Biochemist: A phenylalanine on a strand offers its aromatic ring at the site this nanobody is modelled against. The target is a putative bacterial pre-16S rRNA nuclease.

Its sequence is: MRWLGLDIGQKRIGVAVSDEAEMFAFPLTVIQRTSLGADVKAVLALIAEHGVAGVVVGEPLEMSGKVGAAVLRTRVFTDALRLQYGGELIFVDERFSTVEAERVLLSADTSRARRKQVVDKVAASVILQQHLERKKA

The starting nanobody is: DVQLVESGGGLVQPGGSLRLSCAASESLLSVLIIAWYRQGPGEQRELVAVILLTGTTKYADSVKGRFTISRDNAKNMVYLLMSNLRPEDTAVYYCNRNEFAPWGQGTQVTVSS

This is the structural model for those sequences.
């Protein structure tokens, strides 16, 4: 089945998508947030466009492992999404996904400005890839 | 916007080997992910192998141990070395950044006695 990965931030949502064989998570796009309703609609449109049957959302726990404001904001989004999305929805610990995304981007011959533009969708792909790897274990 | 061109396909006997090439129009150091896909007769296009700029590779189960993806950043080339080829490997092979970027012409691989 095809999965969508989400890195839900305050200003932007990073998006990744898997192949049908659940082998690899590809960075897809970045949604510039405007309002909860519009943001949910944009994600639903991607779910429909790509034939997505499952969604993985990064859980931005504090480094201590505690639920903080970022997790609560993420749950506001996913609660709103769930009102219109009836498929599978999984949370994955993302405490290190941004560090991994930055490490990957620094290995590329990519300017600081370009790295800033794409880091959110690369982080989403790290989040989604963790889920795909766990399913194989 | 990088353009990718496939080459190196041909007719090969079962058990044979073939190396496909993927030539990039610009530096591969700016391209994070390159993947090989294939589409057999009457089949959907499927992901075969992925290589990241970091050198990390991933393979479909159907080709593990037989195919090797590699990249040569100095030549702006990605390769797919296919060994111990089987009739079911017969397909048009494509390289791309993901499945949503524009597709090239592909290169035909035919495995037949």

How do they meet?

Structural biologist: Everything said here about binding, structures and outcomes alike, is computed rather than measured. Numbering runs sequentially along each chain, not by an antibody scheme. That phenylalanine is target F26, and binder I33, A35, L47 and N98 gather around it. Binder K58 and E99 form salt bridges with target E133 and R2, respectively. Each round starts from the parent, the best design so far.

Biochemist: What does T54R do in CDR2?

Structural biologist: Its predicted effect is neutral, so the parent stays. Threonine lies against target V104, while arginine lies against S107 instead, apparently an even trade between helical contacts.

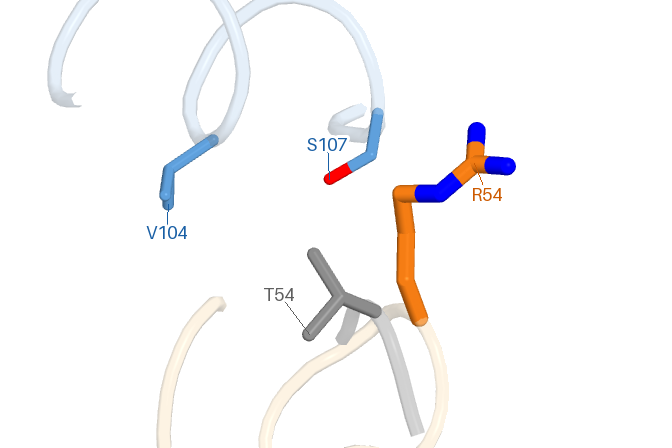
T54R beside target V104 and S107, with the old side chain gray, the new one orange and target residues blue. The close-ups each come from a single predicted structure, whose polar contacts are dashed; the text goes by what most predictions agree on, which may be fewer bonds.

Biochemist: And A35Y+L53V?

Structural biologist: The predicted effect is strongly negative, and both are dropped. In the parent, A35 in CDR1 sits against target F26, and L53 in CDR2 against target S107 and A108. The variant cannot be placed reliably on the target. Tyrosine may be too bulky for the alanine's space, but the two substitutions cannot be judged separately.

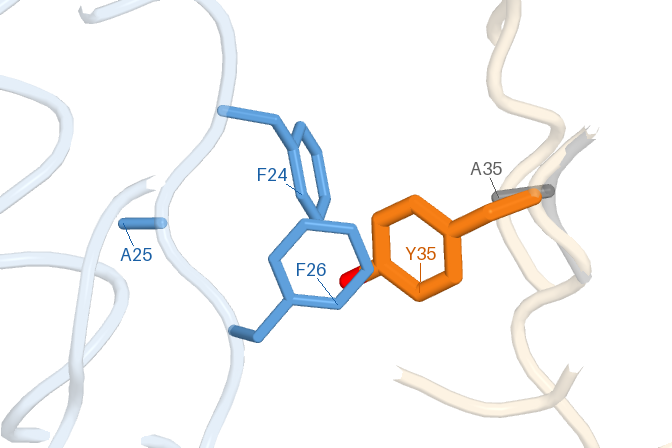
A35Y, with the variant laid onto the parent's pose, near target F24, A25 and F26.

Biochemist: What about I33A in CDR1?

Structural biologist: That has a negative predicted effect, so isoleucine stays. It spans target F24, F26 and P27, whereas alanine only grazes F26. Elsewhere, binder V50 gains target F26, and binder F100 exchanges target L28 for R2, but this probably cannot replace the lost hydrophobic packing.

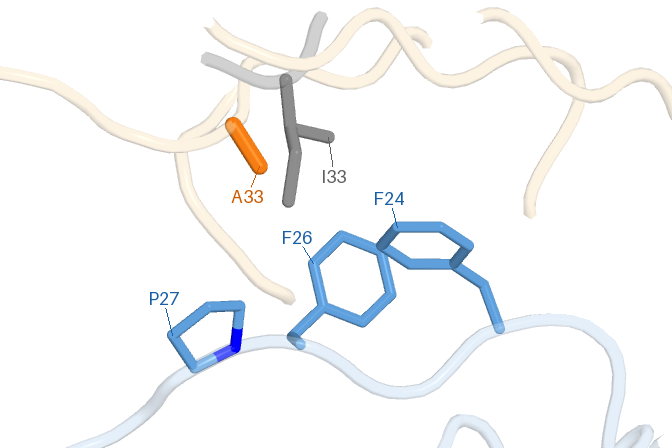
I33A with target F24, F26 and P27.

Biochemist: How does L29R+N98H fare?

Structural biologist: The predicted effect is positive, and this becomes the parent. In CDR1, R29 keeps leucine's packing and backbone-to-backbone hydrogen bond with target D109. In CDR3, H98 rests on target F26 as asparagine does, and binder F100 adds a contact with target R2. Arginine may complement the acidic D109, and histidine's ring may suit F26, but neither can be credited alone.

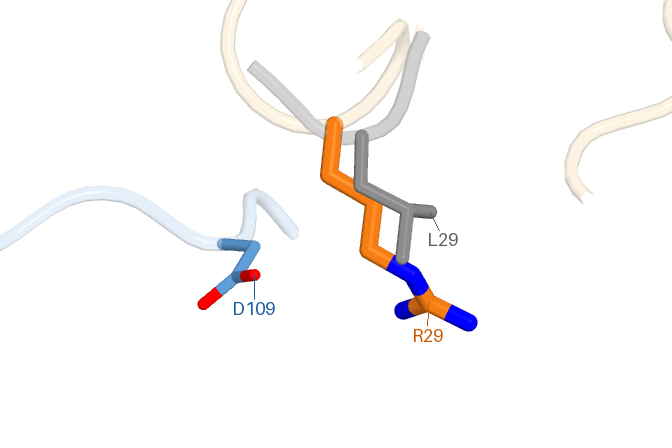
L29R next to target D109.

Biochemist: What happens with S30K in CDR1?

Structural biologist: It is predicted to be neutral and is not kept. Serine only brushes target D109 and T110, and lysine finds no lasting contact despite the nearby acid.

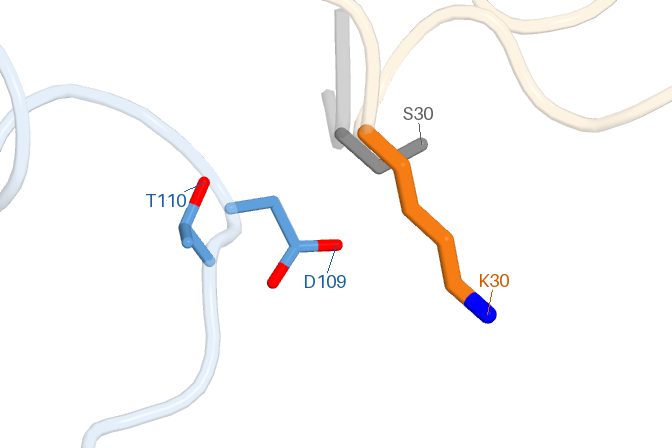
S30K near target D109 and T110.

Biochemist: And L52P in CDR2?

Structural biologist: Here the predicted effect is positive, and proline is carried forward. It touches target F24 more lightly than leucine does, and binder R29 loses its backbone-to-backbone bond with target D109. However, the backbone of binder S30 now hydrogen-bonds to target R114, and binder L53 reaches target V104. Proline restricts the backbone, so it may help by adjusting how the loops sit.

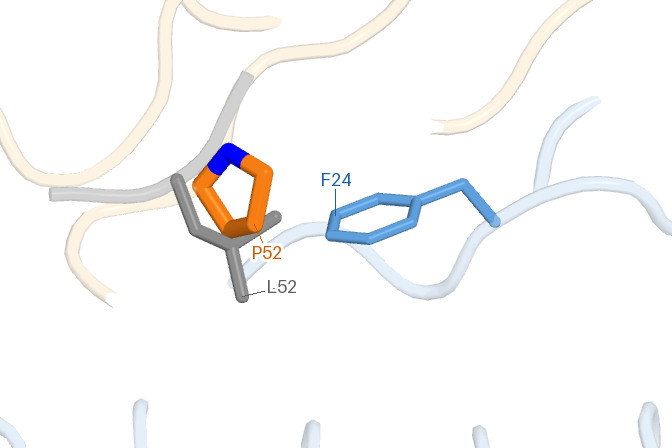
L52P beside target F24.

Biochemist: What does S30K do on this parent?

Structural biologist: The predicted effect is neutral, and serine stays. The bond to target R114 survives, presumably because it uses the binder's backbone, while binder K58 loses contact with target M23.

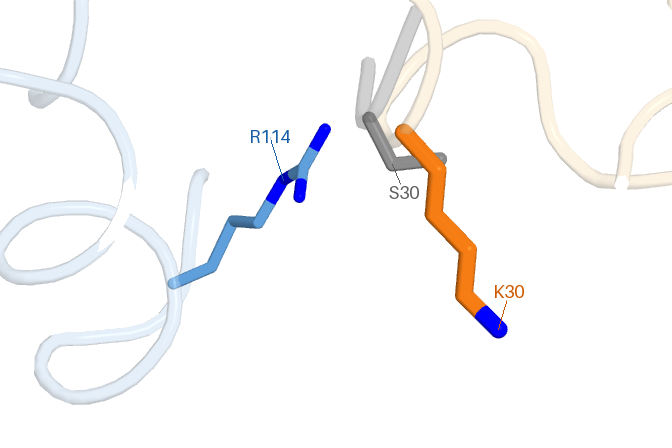
S30K with target R114.

Biochemist: And its neighbour, with V31L?

Structural biologist: Also neutral in the predictions, leaving the parent unchanged. Neither side chain makes steady contact with the target, so the extra carbon seems to have nothing to offer.

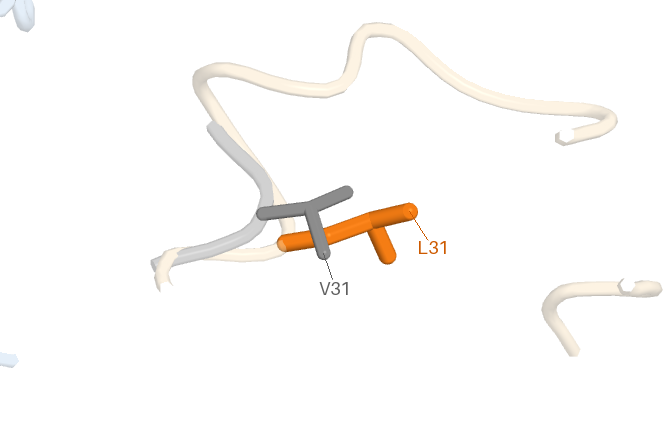
V31L, with no target residue close enough to draw.

Biochemist: What comes of L32Y in the same loop?

Structural biologist: Its predicted effect is neutral, and it is not adopted. Leucine nestles against target P27, V118 and V122. Tyrosine merely skims target R114, and binder S30 loses its bond to that arginine. The contacts do not explain why these losses are tolerated.

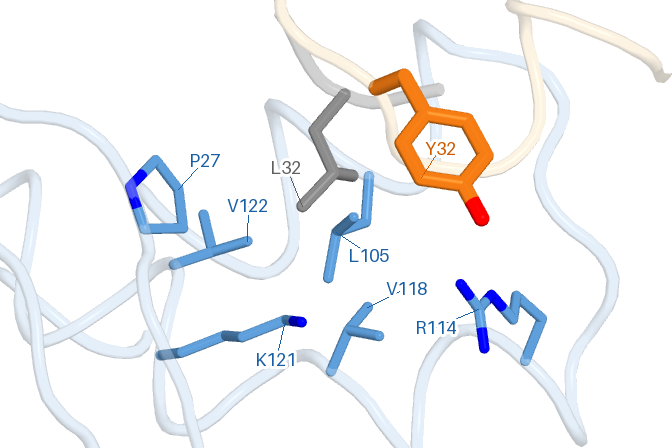
L32Y among target P27, L105, R114, V118, K121 and V122.

Biochemist: How about R29K?

Structural biologist: Arginine stays, because the predicted effect is neutral. In this parent, R29 contacts target A108 and D109 and hydrogen-bonds to the A108 backbone. Lysine lies against D109 and forms a salt bridge with it, so one polar interaction plausibly offsets the other.

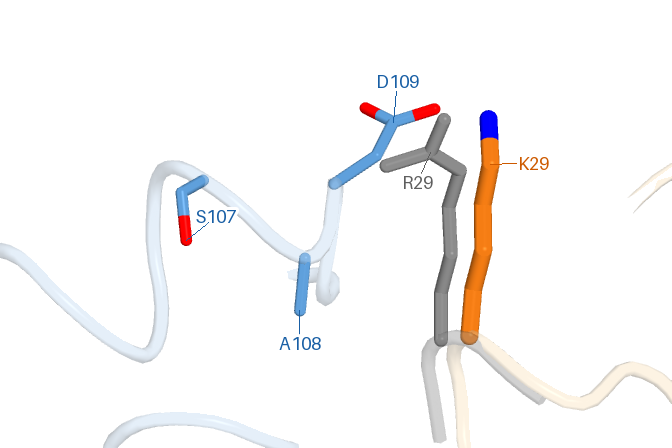
R29K beside target S107, A108 and D109.

Biochemist: What does V50F do in CDR2?

Structural biologist: It has a strongly negative predicted effect and is discarded. Valine touches target F24 and F26, while phenylalanine touches M23 and F24. Binder A35 also loses target F26, and framework L47 trades target D19 and F26 for F24. The larger ring seems to pry the binder away from F26.

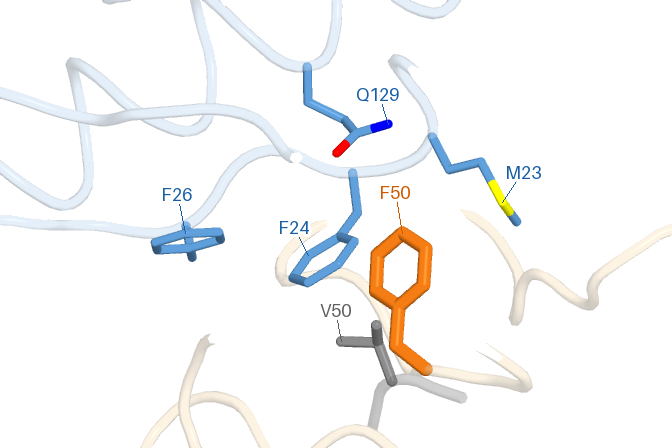
V50F with target M23, F24, F26 and Q129.

Biochemist: And I33V?

Structural biologist: The predicted effect is positive, making this the new parent. Valine keeps all of isoleucine's partners, target F24, F26 and P27, so the contacts alone do not explain the gain. Given the alanine result, the position may need a branched side chain long enough to reach them, with valine fitting more comfortably.

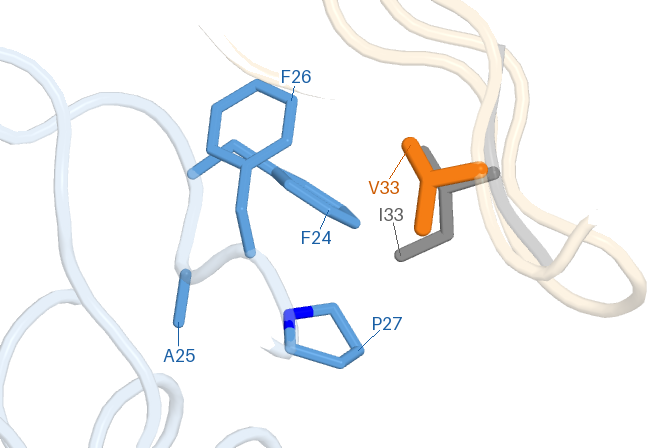
I33V against target F24, A25, F26 and P27.

Biochemist: How does V31L fare with V33 in place?

Structural biologist: It again comes out neutral in the predictions and is left behind. Neither residue settles against the target.

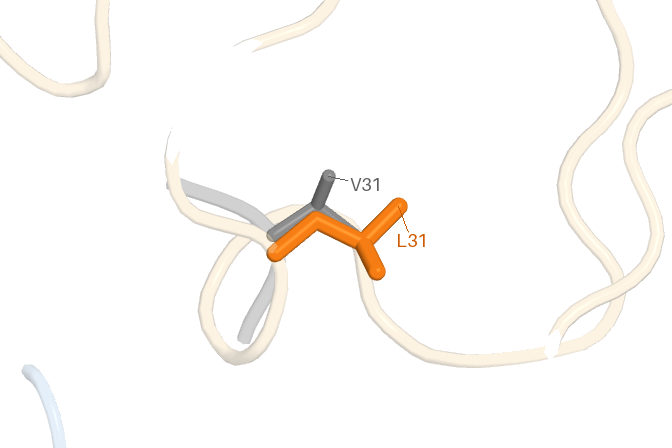
V31L, with no target residue near enough to show.

Biochemist: What about F100V in CDR3?

Structural biologist: The predicted effect is negative by a wide margin, so phenylalanine stays. Its ring contacts target R2, V17 and H50, while valine reaches only H50. Binder V33 also loses target P27, and binder K58 loses target M23, although binder E99 gains target D19. Valine is probably too small to cover this patch.

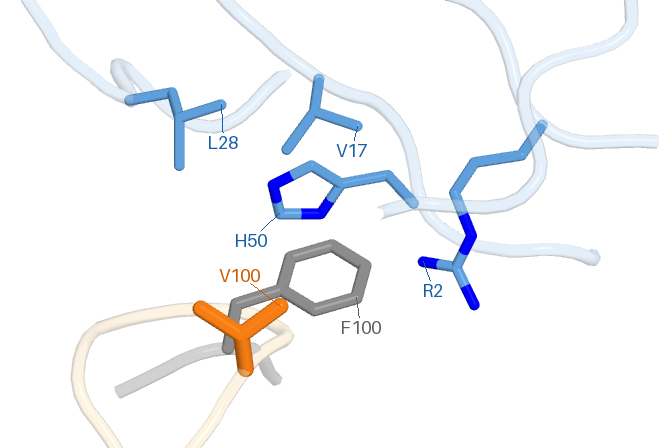
F100V near target R2, V17, L28 and H50.

Biochemist: And I34V in CDR1?

Structural biologist: This one is predicted to be neutral, and the parent stands. Although both its neighbours touch the target, neither residue at 34 does so consistently, which suggests the side chain points away.

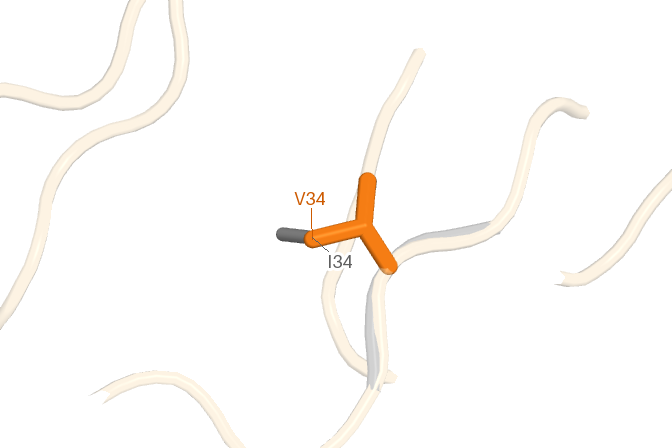
I34V, with no target residue within drawing distance.

Biochemist: What does F100H do?

Structural biologist: Its predicted effect is strongly negative, and it is rejected. Histidine touches target H50 and hydrogen-bonds to it, but gives up target R2 and V17. Together with valine, this suggests the patch needs both size and hydrophobicity, and that a hydrogen bond does not compensate.

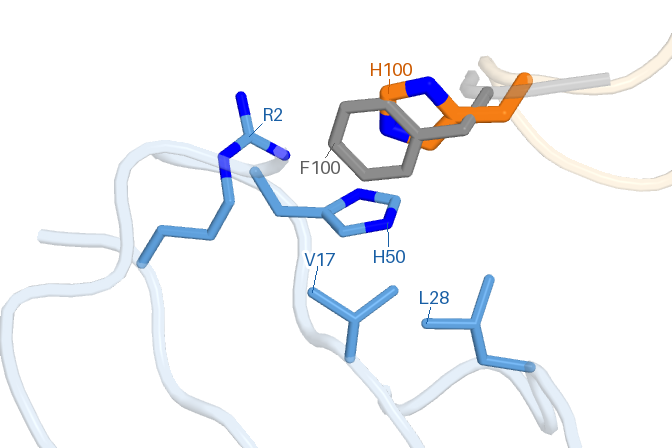
F100H near target R2, V17, L28 and H50.

Biochemist: And S30K on the current parent?

Structural biologist: The predicted effect is neutral once more, so serine remains. Either residue bonds to target R114 through its backbone, which may be why the side chain matters little.

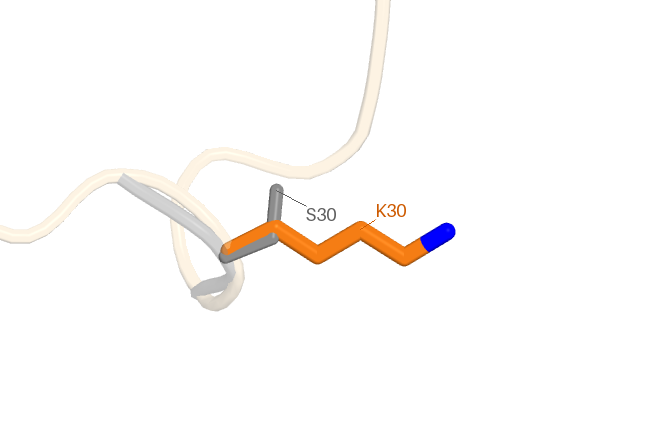
S30K, with no target residue drawn.

Biochemist: Which design comes out best overall?

Structural biologist: The one carrying L29R+I33V+L52P+N98H. Their combined predicted effect is strongly positive relative to the start, and the interface is modelled with confidence.

Its sequence is: DVQLVESGGGLVQPGGSLRLSCAASESLRSVLVIAWYRQGPGEQRELVAVIPLTGTTKYADSVKGRFTISRDNAKNMVYLLMSNLRPEDTAVYYCNRHEFAPWGQGTQVTVSS

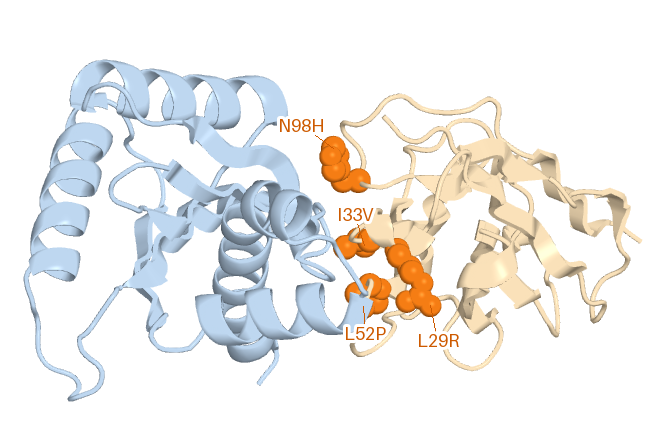
The whole final complex, with the target pale blue, the binder pale orange and side chains that differ from the start as orange spheres.

Biochemist: So what does this target want from a binder?

Structural biologist: The predictions favor a close-fitting, largely hydrophobic surface around target F24 and F26, built from binder V33, A35, L47, V50, P52 and H98. Position 33 does best with valine among the residues tried, and proline beats leucine at 52. At 100, they favor a large nonpolar ring across target R2, V17 and H50. R29 and H98 are supported only as a pair, and lysine serves about equally at 29.

Binder L53 covers target V104 and A108, and binder K58 and E99 keep their salt bridges, though no round isolates their value. The substitutions tried at 30, 31, 32, 34 and 54 make little difference.

The predictions argue against cutting binder position 33 down to alanine, replacing F100 with something smaller or more polar, and crowding target F26 with an aromatic side chain at binder position 50 or, less certainly, at 35.